Client: A single tryptophan sits among the helices of the site on my target, a PadR family transcriptional regulator.

The target sequence: MKIGKDLVAAAATPMVLGILAEGDSYGYAILQRVGELSGGELEWSDGMLYPLLHRLERLGHVESSWGASPSGRPRKHYRLSSEGRAAFAEQRRQWTVVSKALQQVWHGHDGGDRKSGTDFFGAPALGGA

The starting minibinder: DEEEEDEEDEDIRKMKRASIKVFLQIVRLAEYMFKNGKASPKEAKRIIEAAFDNLQYQLKVLN

Folding the sequences together gives this model.
């Protein structure tokens, strides 16, 4: 099952913050981690990741430094700042609230549907009231 | 004095648009739950506030 592109793009920031909360990393490793965590259902490009990292750095939530790599060439490493860790904690809380709401609808609505049998906009899918 | 988004790359613009769409979907989820007795007014408010705070942060990052 594929995850919709809008959801992928909307979740990109909390994913990056969460990966860096696991430990300092670098761009290629972050891309690999996204694939691992999603079972291959999230596919990110360099064009998505690096502009996001640069903006998080400008905001002061991610910090970078040049560090060693296995090849011996310097490689840019990223880490969360203290403000970035606080931002991640708040992102996790917000998504937990939304996740619990979805689970309530799924379990309280029918219990048997793989997804809510409705779009979650307040009605069964347009054919089912 | 706000600048246009003409210098942003397409991926940033997609992330902004997606964040707004997901926010609207969550608001409608909260409305559905409230109208159908699946959430109290307080619970529906909490869902919307979490979604709004998420959107605000995402737009701040992407600007």
């Amino acid at each position: 099952m594929k995850i919709g592109k809008d959801l992928v793009a909307a979740a990109a920031t909390p994913m990056v913050l969460g990966i860096l909360a696991e430990g300092d990393s670098y761009g290629y490793a972050i891309l690999q981690r996204v694939g691992e965590l999603s079972g291959g259902e999230l596919e990110w490009s360099d064009g998505m990741l690096y502009p996001l990292l640069h903006r998080l750095e400008r905001l002061g939530h991610v910090e970078s430094s040049w560090g060693a790599s296995p090849s011996g060439r310097p490689r840019k490493h990223y880490r969360l700042s203290s403000e970035g860790r606080a931002a991640f904690a708040e992102q996790r809380r917000q998504w937990t609230v939304v996740s619990k709401a979805l689970q309530q609808v799924w379990h309280g609505h029918d219990g048997g549907d793989r997804k809510s049998g409705t779009d979650f906009f307040g009605a069964p899918a347009l054919g089912g009231a | 004095d706000e600048e246009e988004e003409d210098e942003e790359d397409e991926d940033i613009r997609k992330m902004k648009r997606a964040s707004i769409k997901v926010f609207l979907q969550i608001v409608r989820l909260a409305e559905y739950m409230f109208k159908n007795g699946k959430a109290s007014p307080k619970e529906a408010k909490r869902i919307i506030e979490a979604a709004f705070d998420n959107l605000q942060y995402q737009l701040k990052v992407l600007n």

Consultant: The minibinder meets that site with two helices. Every structure here is a model, and every verdict on binding is computed from it, not measured.

Client: What does Q58->W do in the binder's second helix?

Consultant: It is predicted to bind far more weakly. Glutamine hydrogen-bonds to target T13. Tryptophan gives that up, bonding to the A10 backbone and lying against A10, A12, T13 and P14. The spot probably suits a smaller polar group. The start remains the parent, the design each step builds on.

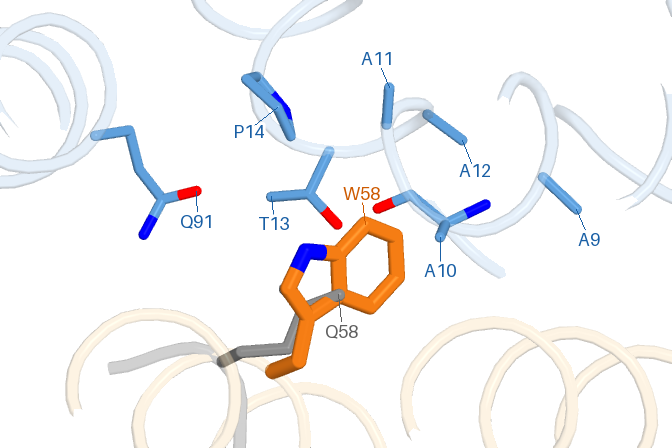
Binder Q58->W near target A10 and T13, with the old side chain gray, the new one orange and target residues blue. These views use one predicted model apiece and draw its polar contacts as dashes; only those that persist from model to model count as bonds in the text.

Client: And K14->F, in the first helix?

Consultant: That substitution is predicted to be helpful, and it enters the parent. Lysine has no steady partner, whereas phenylalanine rests against target K5 and A9. Covering nonpolar surface there plausibly outweighs binder V61 losing touch with target L59.

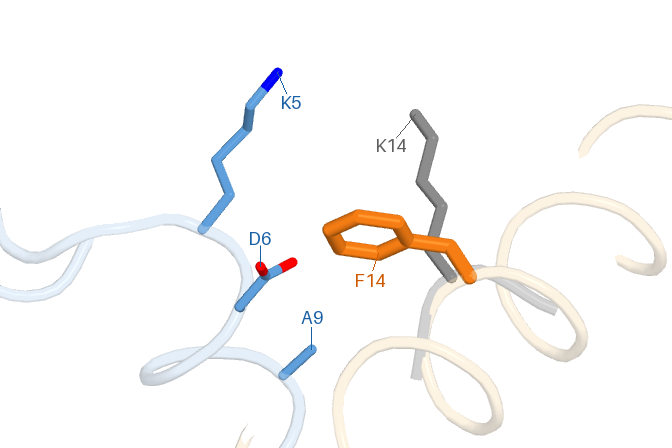
K14->F beside target K5, D6 and A9.

Client: What about K21->R in the first helix, with Y57->F and V61->A in the second?

Consultant: The combination is predicted to be severely damaging and is dropped. In the parent, K21 forms a salt bridge with target D6, Y57 hydrogen-bonds to H61, and V61 touches L56. The variant has no reliable modelled placement, so its contacts cannot show which substitution is responsible.

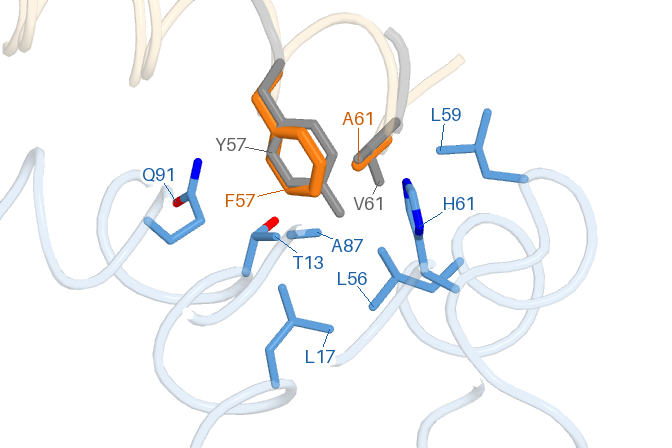
Y57->F and V61->A with target L56, L59, H61 and Q91.

Client: Suppose I combine I12->Q and M15->L in the first helix with N54->W in the second?

Consultant: This is expected to be a much weaker binder, so the parent stays. Glutamine largely loses isoleucine's hold on target P51 and R55, while leucine keeps methionine's contacts with A9 and M48. Tryptophan touches A10, Q94 and W95 but lacks asparagine's side-chain hydrogen bonds to Q91 and Q94. Either loss could matter.

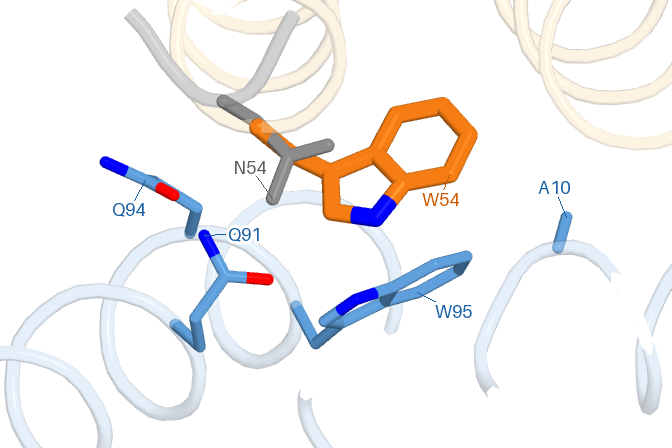
N54->W among target A10, Q91, Q94 and W95.

Client: How does S19->H fare in the first helix?

Consultant: It is predicted to be harmless, with no gain, and is not kept. Histidine settles against target A10, which serine only grazes. Binder Q58 gains a hydrogen bond to target Q91 while M15 and N54 lose some contact, so the effects may cancel.

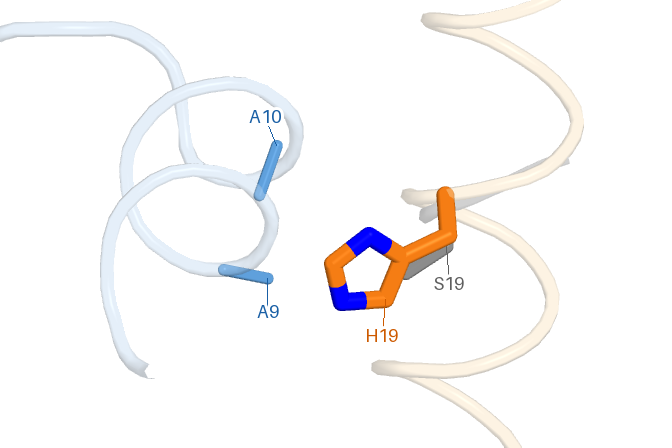
S19->H next to target A9 and A10.

Client: And E2->L, at the binder's N-terminal end?

Consultant: Predicted binding is essentially unchanged, and the parent stands. Neither side chain has a lasting contact with the target.

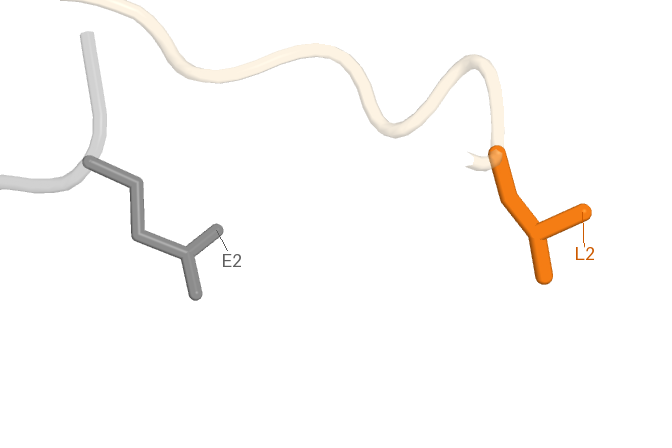
E2->L, with the old binder laid onto the new pose and no target residue close enough to draw.

Client: What of K60->E, late in the second helix?

Consultant: The charge reversal is predicted to be tolerated, though it is not adopted. Both residues lean on target L59, presumably through their hydrocarbon stems, which would make the charge unimportant.

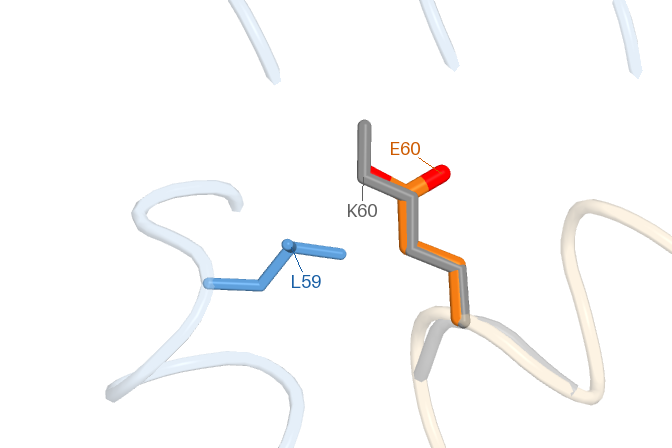
K60->E beside target L59.

Client: What does I47->S do in that helix?

Consultant: It is predicted to impair binding, so isoleucine stays. Isoleucine sits against target A101, while serine hardly reaches V97, V98 or A101. A small polar group likely leaves this nonpolar patch uncovered.

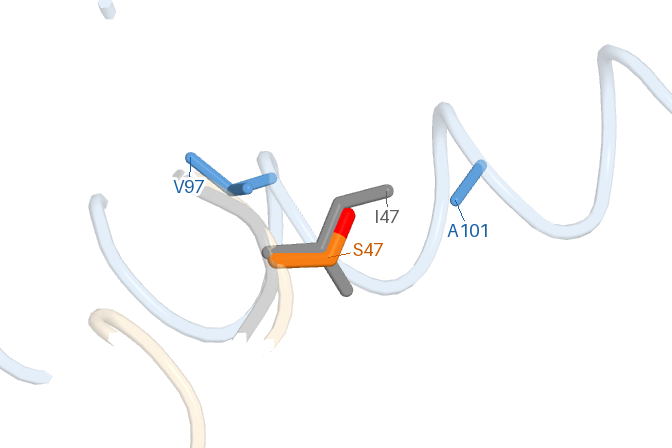
I47->S facing target V97 and A101.

Client: And V61->A by itself?

Consultant: That design is predicted to bind more weakly and is set aside. Valine contacts target L56, but alanine seems too short, only brushing R55, L56 and L59. This may explain part of the earlier triple substitution's result.

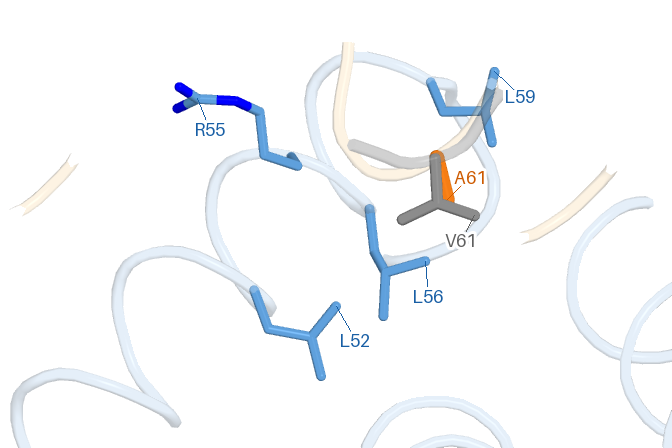
V61->A near target R55, L56 and L59.

Client: How about I26->Y, in the first helix?

Consultant: It is predicted to be harmful, and the parent is retained. Isoleucine touches target V98, and tyrosine extends to W95, L102 and F121 as well. However, binder N54 loses its side-chain hydrogen bond to Q94, suggesting that the bulky ring disturbs the fit nearby.

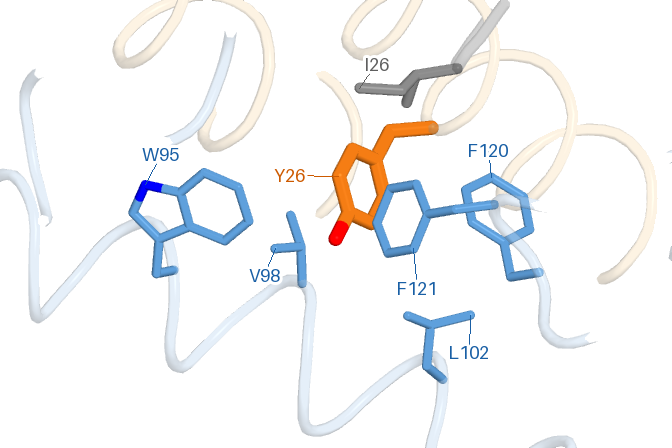
I26->Y among target W95, V98, L102 and F121.

Client: What happens with R46->K, in the second helix?

Consultant: The step is predicted to be neutral and is not carried forward. Both side chains are positive, and both merely skim target V97.

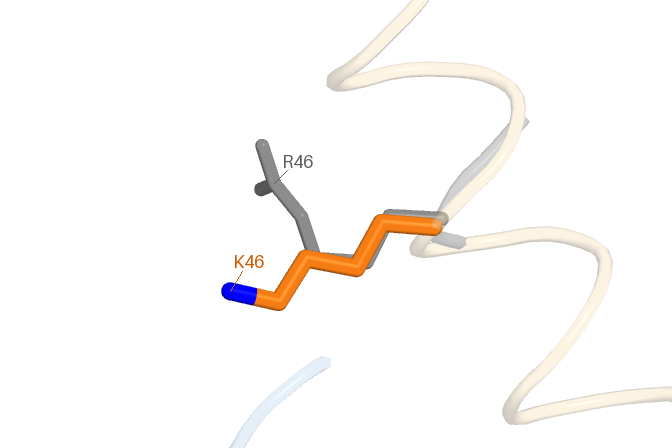
R46->K, with no target residue close enough to draw.

Client: And A50->V, one turn along?

Consultant: This design is predicted to bind more tightly and becomes the parent. Valine meets the same target residues as alanine, Q94 and V97, and probably fills the space better. Elsewhere, binder D53 moves away from like-charged E90, but R46 approaches like-charged R93 and N54 loses some contact with Q94, so the cause is uncertain.

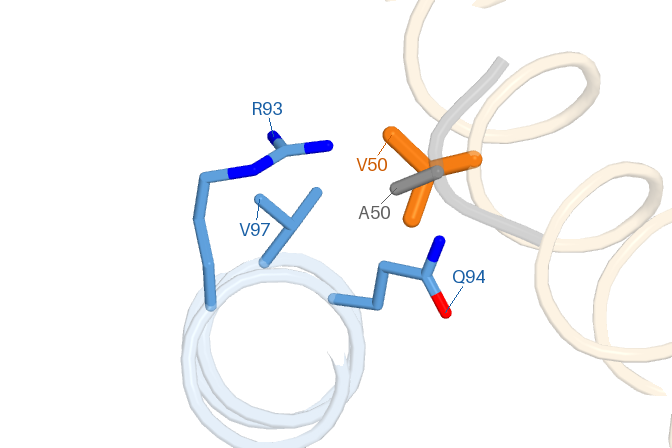
A50->V beside target R93, Q94 and V97.

Client: What if D11->M and S19->H in the first helix come with Q58->N in the second?

Consultant: Together they are predicted to be advantageous, and all three join the parent. Methionine keeps aspartate's contact with target G47 and adds M48, a natural nonpolar partner. Histidine again meets A10. Asparagine retains the hydrogen bond to T13 but loses glutamine's bond to the A9 backbone. S19->H alone was neutral on an earlier parent, but the credit here cannot be assigned.

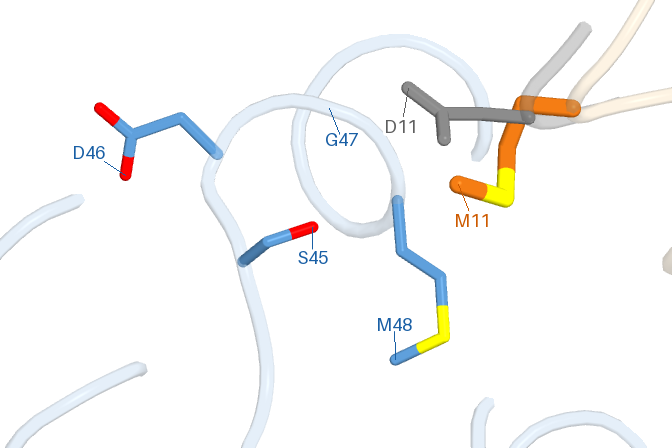
D11->M near target G47 and M48.

Client: And H19->F and I26->T in the first helix, plus D53->I in the second?

Consultant: That set is predicted to impair binding greatly and is discarded. Phenylalanine touches target A10 as histidine does, and position 53 stays marginal to the interface. Threonine all but loses V98, and binder M33 loses Q104. A polar group facing V98 is a plausible cause, though this step does not isolate it.

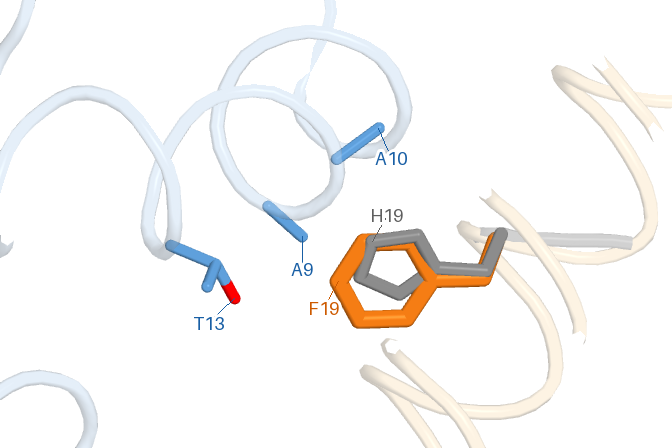
H19->F with target A9, A10 and T13.

Client: What does I26->V do?

Consultant: It is predicted to be tolerated, without benefit, so the parent keeps isoleucine. Valine preserves the contact with target V98. Taken with tyrosine and threonine, this suggests a position suited to a modest, branched hydrocarbon.

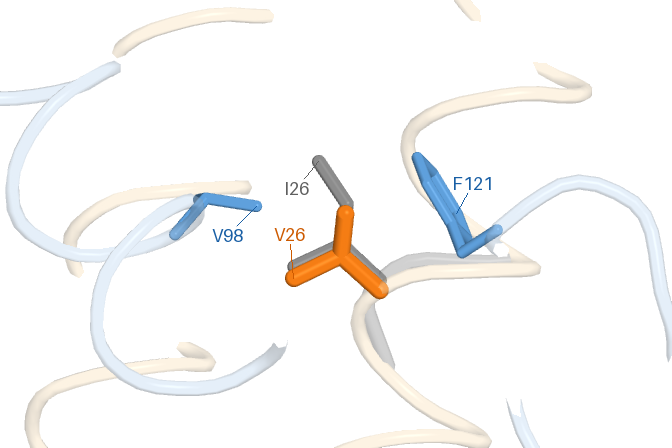
I26->V near target V98 and F121.

Client: How does N54->D fare, in the second helix?

Consultant: It is expected to be a weaker binder and is not kept. Asparagine hydrogen-bonds to target Q91 and Q94, whereas aspartate makes only glancing contact with them and W95. Aspartate's side chain cannot donate a hydrogen bond, and its charge may be costly to bury.

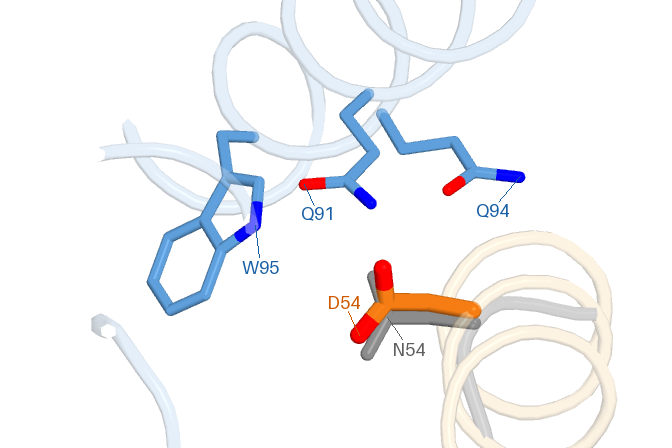
N54->D beside target Q91, Q94 and W95.

Client: And Y32->I, late in the first helix?

Consultant: This is predicted to be damaging, so tyrosine stays. Its ring lies against target V105, and it hydrogen-bonds to H109. Isoleucine holds neither partner, probably for lack of reach and a hydroxyl. Binder F14 also loses contact with A9.

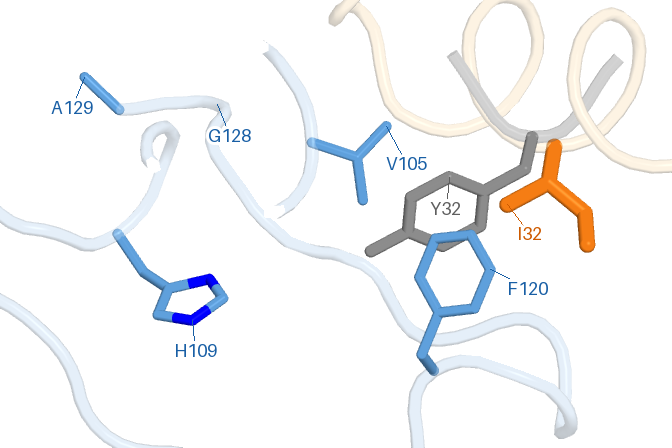
Y32->I near target V105 and H109.

Client: Which design comes out best overall?

Consultant: The one carrying D11->M, K14->F, S19->H, A50->V and Q58->N, which is predicted to bind much more tightly than the start and has a confidently modelled interface.

Its sequence: DEEEEDEEDEMIRFMKRAHIKVFLQIVRLAEYMFKNGKASPKEAKRIIEVAFDNLQYNLKVLN

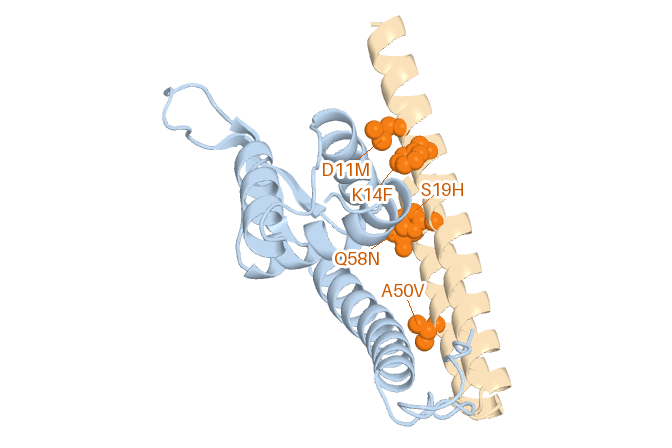
The whole final complex, with the target pale blue, the binder pale orange and side chains that differ from the start as orange spheres.

Client: So what does this target want from a binder?

Consultant: The predictions favor well-fitted nonpolar side chains: an aromatic at binder position 14 against target K5 and A9, isoleucine or valine at 26 against V98, isoleucine at 47 against A101, valine at 50 against Q94 and V97, and valine at 61 against L56.

They also favor particular polar partners: asparagine at 54 for Q91 and Q94, an amide at 58 for T13, and tyrosine at 32 for H109. Binder M11, I12, H19, K21 and Y57 contribute contacts too, but their individual worth is unsettled. Positions 2, 46 and 60 appear forgiving.

The things to avoid are large rings at 26 or 58, an acid at 54, shrinking 47 or 61, and losing the tyrosine at 32. Touching more of the target does not by itself improve predicted binding, especially when it costs a hydrogen bond.